# Side-chain changes in a minibinder against ferrous iron transport protein A

The target is ferrous iron transport protein A from Bacillota.

Target sequence: MISREVIYMNNKRLAMSSLPIGREGIVISIEANEHRRRFFDLGILPDTIVRAERYSPTGNPIAFNIRGTIIAIRRDEASNVLINMI

Starting binder sequence: SEEDENFNKQLKKLPKETQKLIKELRKKAKKKGKRFQVAVDTDGEIVILITGKKSTKSIWINKKGRVRSSPPDKPAGELELDMPLKDFVKSQ

Here is the predicted structure of the unmutated complex.
């Protein structure tokens, strides 16, 4: 039986901007800067599950799915959110 | 409904002609039993996800009103589609 801590710690941490399309992640933290409140208002909080749905044709922004609702977030904004990939 | 409220909220961020065209596109998608979601980013670019039983496709509209699309499995920047929103809606 693999412990939950081993899974989280070994190789799954990344910025939300780097979450591969079709993959999900659990939000760990959001940088303490001017964008943090906006993420909270969008419903992006620690322990929130986010899924990367599609890149725009230019690669920016990215469409994420959060609790069944899509949100378009630019890469520089999404880089402020640390996730643990599931 | 919650989805209708979110749709209307996102549309209010857009020019009236764009709202009209997106509403028409949504009507066509819902007629086919597909889920239709729209989001507008901070720069005014629009993503639309159309979700059927087996697939989801995305449609991206830039600030100049052009519809652009890439295959879901290809890197960003390689376009399958590039046309004015008005023409895209007519083609659907």
């Amino acid at each position: 039986m693999i412990s939950r801590e081993v899974i989280y710690m070994n190789n799954k941490r990344l910025a939300m901007s780097s979450l591969p399309i079709g993959r999900e992640g659990i939000v760990i933290s959001i940088e303490a800067n001017e964008h943090r409140r906006r993420f909270f208002d969008l419903g992006i909080l620690p322990d929130t599950i986010v899924r990367a749905e599609r890149y725009s044709p230019t690669g920016n922004p990215i469409a994420f799915n959060i609790r069944g609702t899509i949100i378009a977030i630019r890469r520089d904004e999404a880089s402020n959110v640390l996730i643990n990939m599931i | 409904s919650e989805e209708d409220e979110n749709f209307n909220k996102q549309l209010k961020k857009l020019p009236k002609e764009t709202q009209k065209l997106i509403k028409e596109l949504r009507k066509k998608a819902k007629k086919k039993g597909k889920r239709f979601q729209v989001a507008v980013d901070t720069d005014g670019e629009i993503v639309i996800l159309i979700t059927g039983k087996k697939s989801t496709k995305s449609i991206w509209i830039n600030k100049k009103g052009r519809v652009r699309s890439s295959p879901p499995d290809k890197p960003a920047g390689e376009l399958e589609l590039d046309m004015p929103l008005k023409d895209f809606v007519k083609s659907q």

All structures and effects described here are computed from models of the binding interface, not measured.

## Asp41Arg and Leu49Val

The first design combines Asp41Arg with Leu49Val, and the predicted effect is negative. In the parent sequence, Asp41 on the first strand forms a salt bridge with target Arg74, while Leu49 on the second strand lies against target Glu53 and Ile70. The variant cannot be placed reliably on the target. Arginine may repel Arg74, and valine may be too short to cover Ile70, but their effects cannot be separated. Neither change is kept.

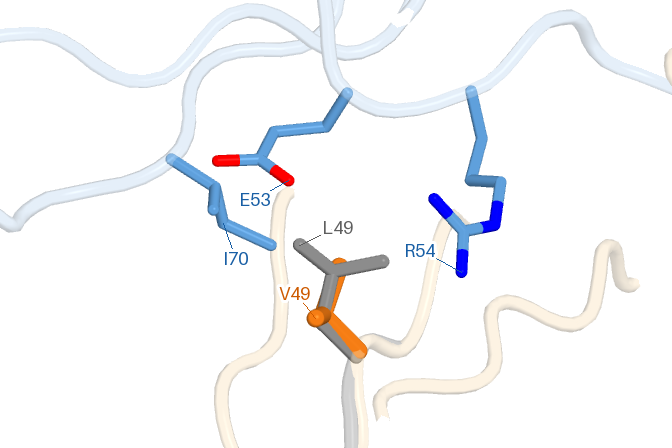
Leu49Val overlaid on the parent's pose, with the old side chain in gray, the new one in orange, and target Glu53, Arg54 and Ile70 in blue. In every panel, a dashed line is a polar contact in that particular model; the description keeps to bonds found in a majority of the models.

## Leu49Phe and Leu79His

With Leu49Phe and Leu79His, the modelled interface is about as good as before. The binder sits differently, however: Phe49 meets target Pro61, Ala63 and Ala72 instead of Glu53 and Ile70. In a binder loop, His79 loses the contact that leucine makes with target Pro57. Gains and losses may cancel, and the parent sequence stays as it is.

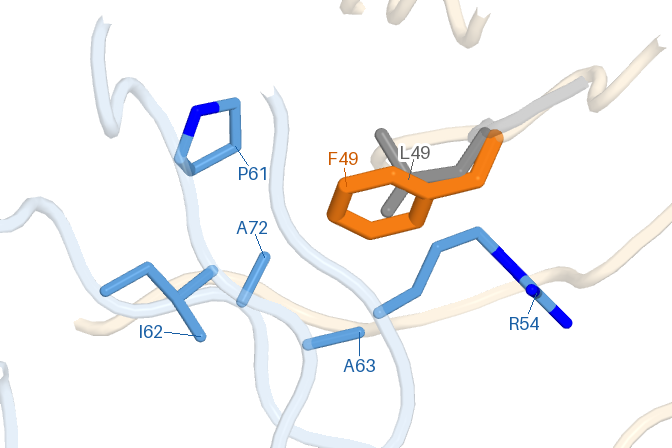
Leu49Phe near target Pro61, Ala63 and Ala72, with the old binder overlaid on the new pose.

## Arg35Lys and Val47Phe

The design carrying Arg35Lys and Val47Phe is expected to be a much stronger binder. On the second strand, Val47 contacts only target Ala63, whereas phenylalanine also reaches Arg54 and Ile70. On the first strand, Lys35 merely grazes target Gly68, giving up arginine's hydrogen bond to that backbone. Elsewhere, binder Ala39 gains contact with target Ala72, and target Arg54 hydrogen-bonds to binder Ser58 instead of the Thr56 backbone.

A large ring covering more nonpolar surface is the likeliest explanation, though neither change is tested alone. Both enter the parent sequence.

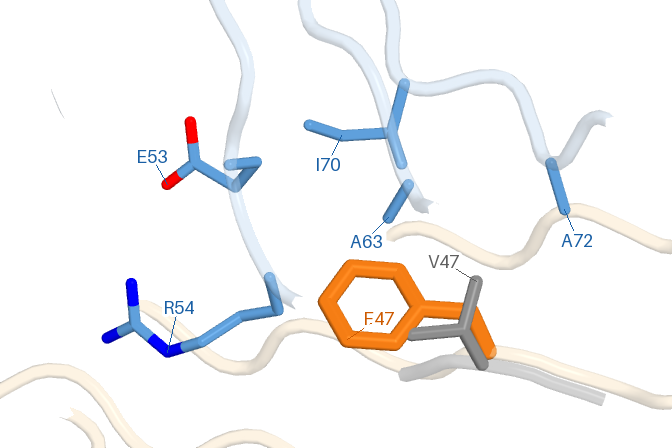
Val47Phe beside target Arg54, Ala63 and Ile70.

## Leu79Met

Leu79Met is disfavored by the calculation. Both side chains rest against target Pro57 from the same binder loop, so the contacts do not explain the difference. The parent sequence retains leucine.

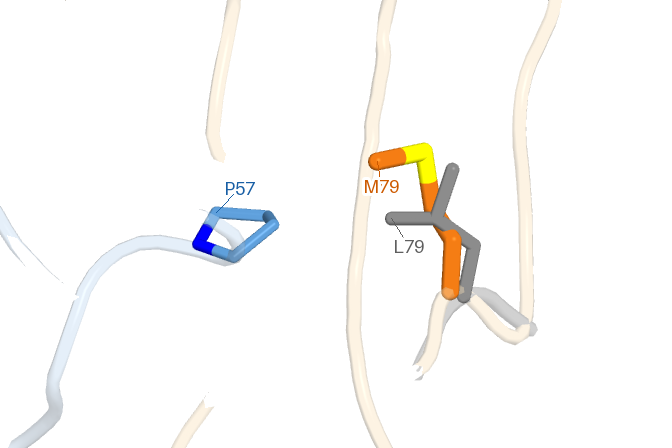
Leu79Met next to target Pro57.

## Asp41Leu, Leu49Arg and Ser69Asn

When Asp41Leu, Leu49Arg and Ser69Asn are made together, the modelled interface deteriorates sharply, and no dependable pose emerges. In the parent sequence, Asp41 lies against target Pro61, Ala72 and Arg74, Leu49 covers target Ile70, and Ser69 on the fourth strand only brushes target Pro57. Removing a negative charge beside an arginine could be costly, as could placing a positive one against an isoleucine. All three changes are dropped.

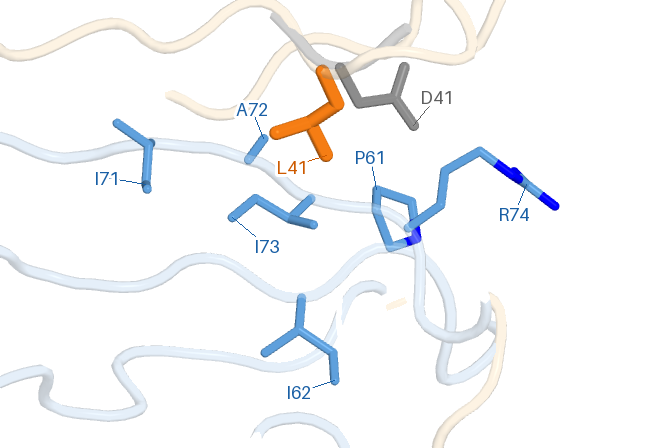
Asp41Leu overlaid on the parent's pose, near target Pro61, Ala72 and Arg74.

## Asp43Glu

Asp43Glu has a positive predicted effect. This binder loop residue touches target Arg74 and forms a salt bridge with it both before and after, while neighboring Thr42 loses its packing against target Glu77. The contacts show no obvious gain, although glutamate's extra methylene may let the charges meet with less strain. Glu43 is carried forward.

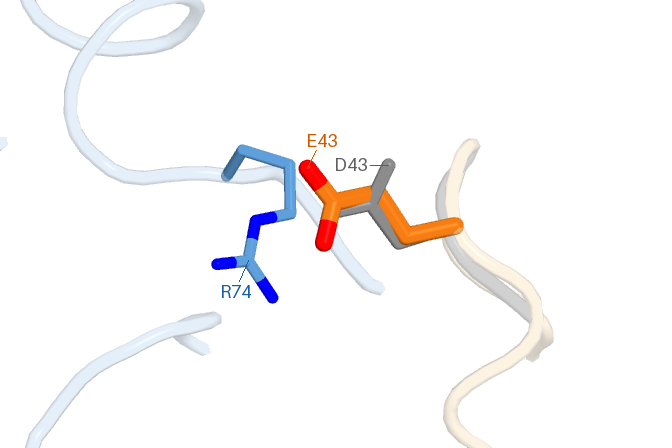
Asp43Glu alongside target Arg74.

## Ser58Gln and Ala76Tyr

Pairing Ser58Gln with Ala76Tyr gives a design that is expected to be a weaker binder. On the third strand, Gln58 preserves serine's hydrogen bond to target Arg54 and adds packing there, and the backbone of binder Ser70 also bonds to Arg54. In the binder's loop, Tyr76 leans on target Tyr55, but the backbone hydrogen bond between Ala76 and target Pro57 disappears. That loss may outweigh the additions, and neither change is retained.

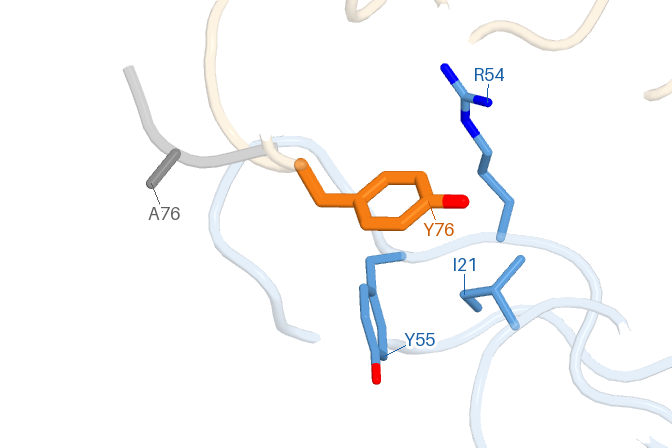
Ala76Tyr near target Ile21, Arg54 and Tyr55, with the old binder overlaid on the new pose.

## Ala39Ile and Glu45Val

The combination of Ala39Ile and Glu45Val is strongly disfavored by the calculation, which leaves the binder's placement uncertain. In the parent sequence, Ala39 on the first strand fits against target strand residues Ile70, Ile71 and Ala72, and Glu45 on the second strand touches target Pro61. A branched isoleucine may not fit where a methyl group sits, though the loss of glutamate could also contribute. The pair is set aside.

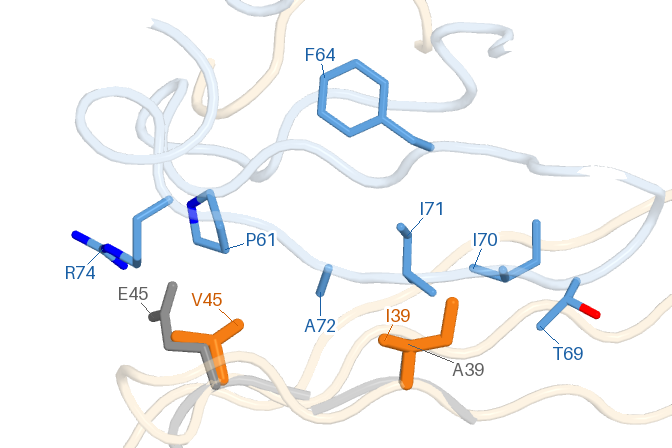
Ala39Ile and Glu45Val overlaid on the parent's pose, with target Pro61, Ile70, Ile71, Ala72 and Arg74.

## Gln37Asn

For Gln37Asn, the predicted effect is strongly negative. From the binder's first strand, Gln37 hydrogen-bonds to the backbone of target Gly68 and Ile70 and also lies against Ile70. Asparagine keeps the packing but loses the hydrogen bonds. It carries the same amide on a chain one methylene shorter, which suggests that reach matters here. Gln37 stays.

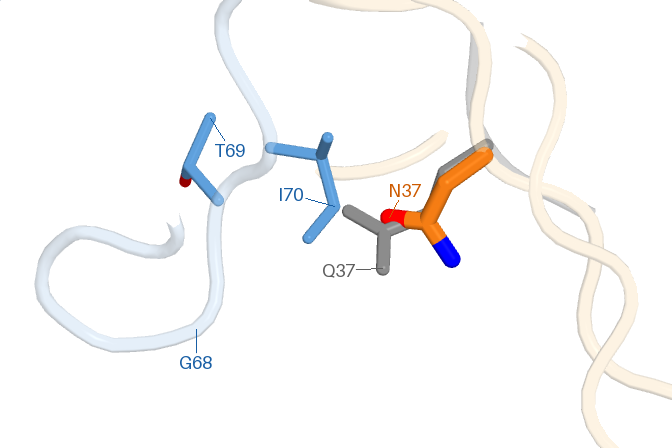
Gln37Asn facing target Gly68, Thr69 and Ile70.

## Gln37Lys, Glu45Ser and Met83Ile

Gln37Lys, Glu45Ser and Met83Ile together are expected to make a far weaker binder. Lys37 still bonds to the backbone of target Gly68, but no longer to that of Ile70. Ser45 maintains the contact with target Pro61, and position 83 on the fifth strand has no consistent target contact with either side chain. Lysine can donate hydrogen bonds but, unlike glutamine, cannot accept them, which may account for part of the loss. The parent sequence is unchanged.

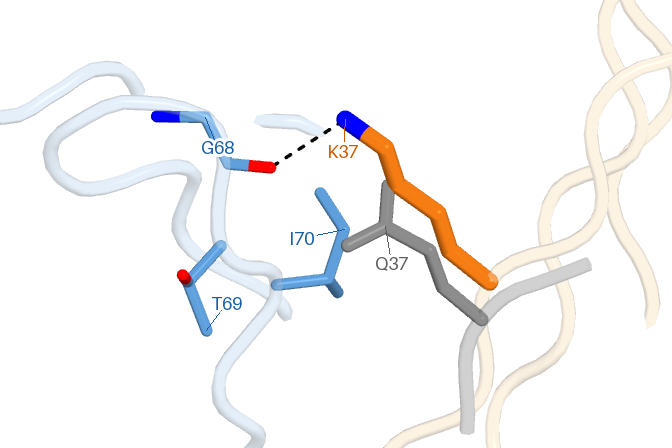
Gln37Lys beside target Gly68, Thr69 and Ile70.

## Trp60Met

With Trp60Met, the modelled interface deteriorates greatly. Trp60, on the binder's third strand, spreads across target Tyr55, Ser56, Pro57, Pro61, Ile62 and Ala63 and hydrogen-bonds to the Tyr55 backbone. Methionine holds on to the prolines alone. Binder Phe47 picks up some of the vacated surface but leaves target Arg54, while binder Asp41 and Glu45 lose touch with Pro61. A flexible chain may support this proline-rich target loop less well than a flat, rigid ring does. Methionine is not adopted.

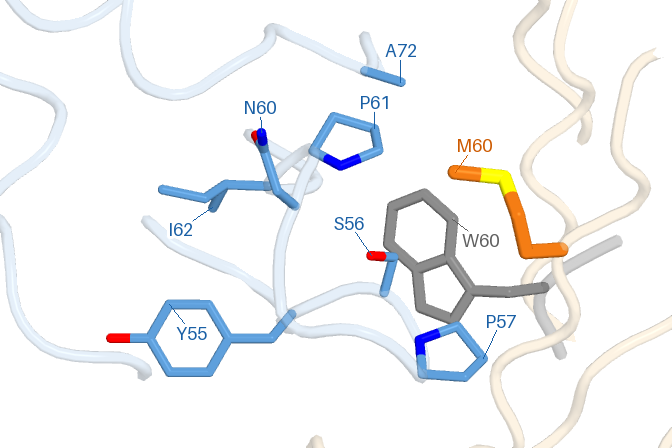
Trp60Met among target Tyr55, Ser56, Pro57 and Pro61.

## Glu45Ala and Pro75Ala

Changing two residues to alanine, Glu45Ala and Pro75Ala, has a negative predicted effect. Ala45 still touches target Pro61, but in the binder's loop Ala75 gives up proline's contacts with target Tyr55 and Pro57. A new hydrogen bond joins the backbone of binder Ser70 to target Arg54. Lost packing, a looser loop or the missing charge could each be responsible, and both changes are discarded.

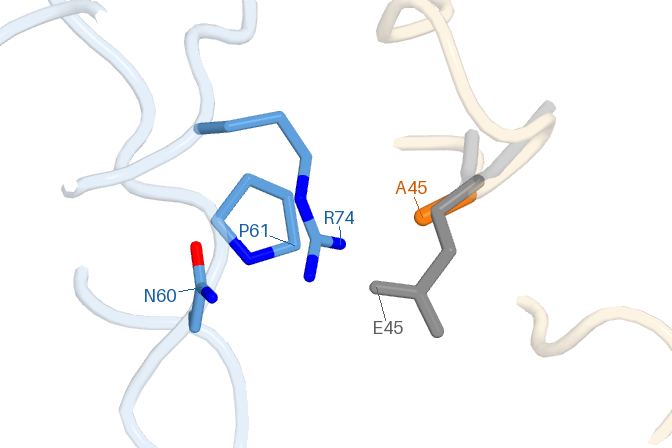
Glu45Ala near target Asn60, Pro61 and Arg74.

## Asn6Gln, Trp60Phe and Ser69Arg

With Asn6Gln, Trp60Phe and Ser69Arg, the modelled interface improves. On the binder's first helix, Gln6 settles against target Thr69, which asparagine hardly reaches. Arg69, like serine before it, only skims target Pro57. Phe60 covers target Ser56, Pro57 and Pro61 without tryptophan's hydrogen bond, and binder Phe47 shifts from target Ile70 toward Tyr55, Ser56 and Pro61. Target Arg74 loses its salt bridge to binder Glu43 but has one with Glu45.

Set beside Trp60Met, this suggests that an aromatic ring at position 60 matters more than the hydrogen bond, although no single change can be credited with the gain. All three join the parent sequence.

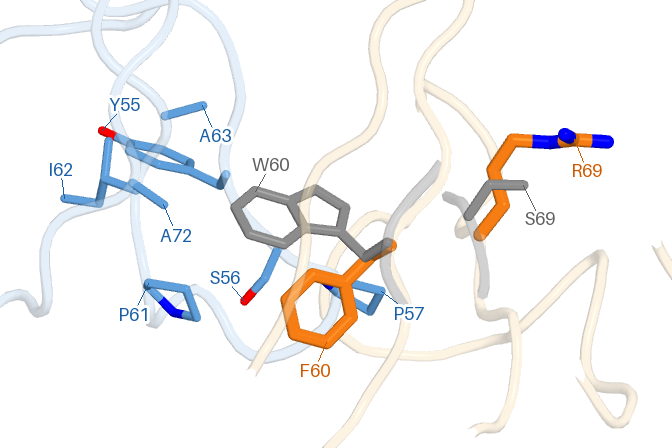
Trp60Phe and Ser69Arg with target Tyr55, Ser56, Pro57 and Pro61.

## Ala39Leu

Ala39Leu is heavily disfavored by the calculation. The parent's alanine nestles against target Ile70, Ile71 and Ala72, whereas the leucine variant has no trustworthy pose. This single change supports the idea raised by Ala39Ile: the two strands probably approach too closely to admit a bulky side chain, even a hydrophobic one. Alanine remains.

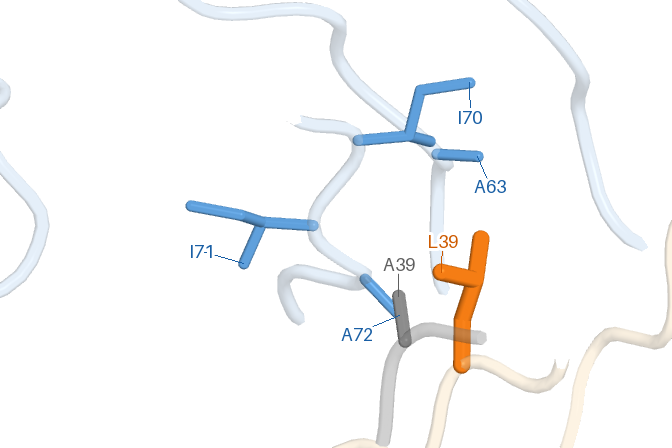
Ala39Leu opposite target Ala63, Ile70, Ile71 and Ala72.

## Gln37Ile and Thr56Trp

The design with Gln37Ile and Thr56Trp is expected to bind much more weakly, and its position on the target is unclear. Isoleucine's side chain cannot replace glutamine's hydrogen bonds to target Gly68 and Ile70. On the third strand, Thr56 makes only glancing contact with target Arg54, and tryptophan adds considerable bulk there. Losing Gln37 may be explanation enough, given the earlier variants. Neither change is kept.

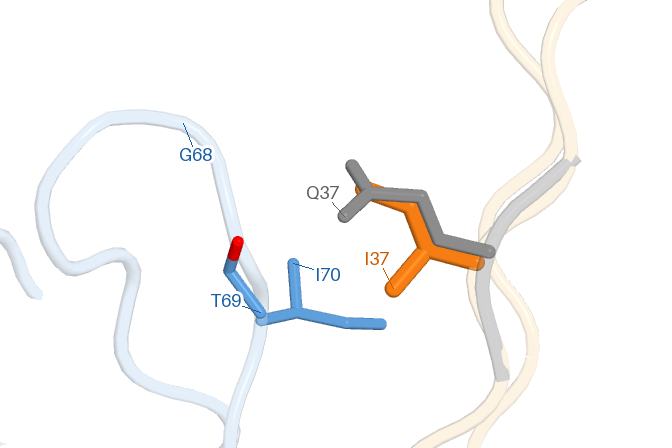
Gln37Ile overlaid on the parent's pose, by target Gly68, Thr69 and Ile70.

## Asp41Phe, Phe47Trp and Arg69Leu

The predicted effect of Asp41Phe, Phe47Trp and Arg69Leu is severely negative, with no reliable arrangement of the complex. Phe41 cannot form aspartate's salt bridge to target Arg74. Binder Phe47 already fills a broad patch that includes target Tyr55, Pro61, Ala63 and Ala72, so tryptophan may overcrowd it. Binder Arg69 scarcely meets target Pro57 and seems less likely to matter. The parent sequence stands.

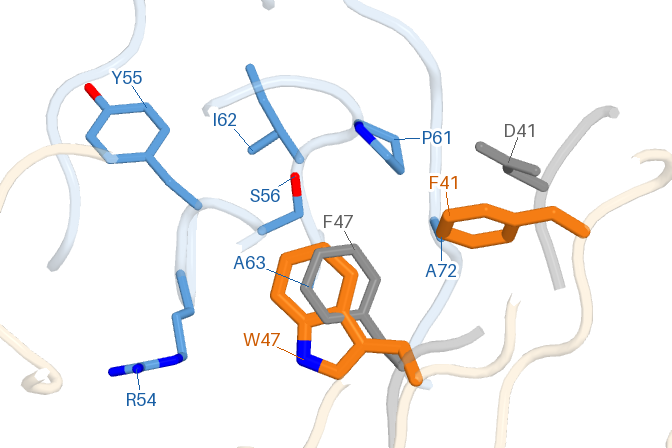
Phe47Trp and Asp41Phe among target Arg54, Tyr55, Pro61, Ala63 and Ala72.

## Gln37Ser, Glu45Leu and Phe47Gln

After Gln37Ser, Glu45Leu and Phe47Gln, the modelled interface deteriorates drastically, and the binder finds no convincing placement. Serine is probably too short to bond to target Gly68 and Ile70, leucine cannot pair with the charge of target Arg74, and glutamine puts a polar group where the ring covers largely nonpolar surface. Their individual costs are unknown, and none is carried forward.

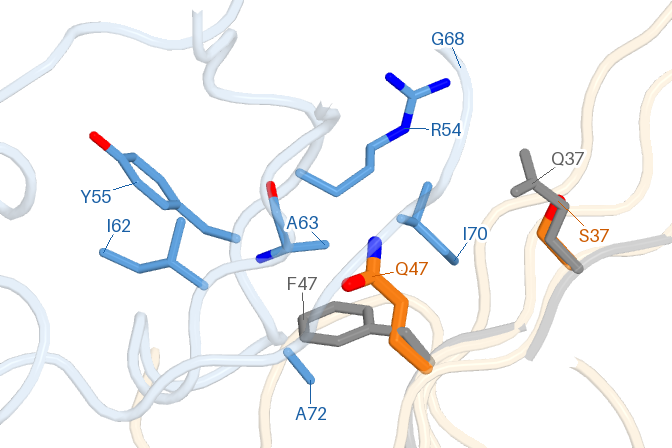
Phe47Gln and Gln37Ser overlaid on the parent's pose, with target Tyr55, Ala63, Gly68 and Ile70.

## The resulting sequence

The best design overall carries Asn6Gln, Arg35Lys, Asp43Glu, Val47Phe, Trp60Phe and Ser69Arg. Its interface is modelled with confidence, and it is expected to be a much stronger binder than the starting sequence.

Final binder sequence: SEEDEQFNKQLKKLPKETQKLIKELRKKAKKKGKKFQVAVDTEGEIFILITGKKSTKSIFINKKGRVRRSPPDKPAGELELDMPLKDFVKSQ

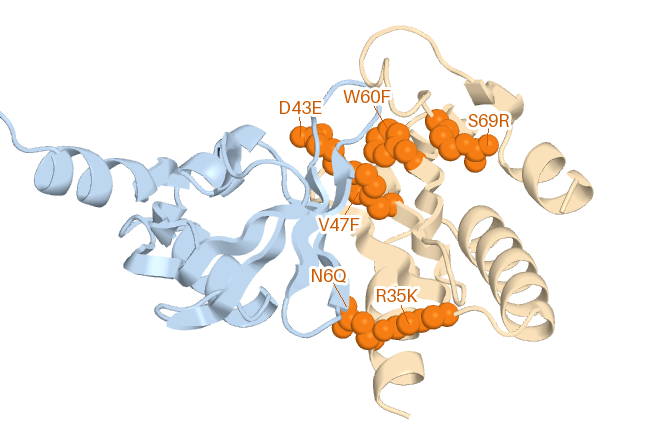
The whole final complex, with the target in pale blue, the binder in pale orange and the side chains that differ from the start as orange spheres.

## What this target wants from a binder

The predictions favor aromatic rings at binder positions 47 and 60, covering the target surface around Tyr55, Pro57, Pro61 and Ala63. Phenylalanine suits both, and tryptophan also serves at 60. Leucines at 49 and 79 extend the nonpolar contact to target Ile70 and Pro57.

Along the binder's first strand, the models prefer a precise fit: glutamine at 37 to reach the backbone of target Gly68 and Ile70, and a small alanine at 39 against Ile70 through Ala72. Around target Arg74, they favor the binder's acidic cluster of Asp41, Glu43 and Glu45.

The clearest things to avoid, each disfavored as a single change, are a shorter amide at 37, a bulky leucine at 39, and methionine at 60 or, less severely, at 79. Designs that remove the acid at 41 or 45, put arginine at 49, or replace Phe47 or Pro75 also fare worse in the calculation, though that evidence comes only from combined changes.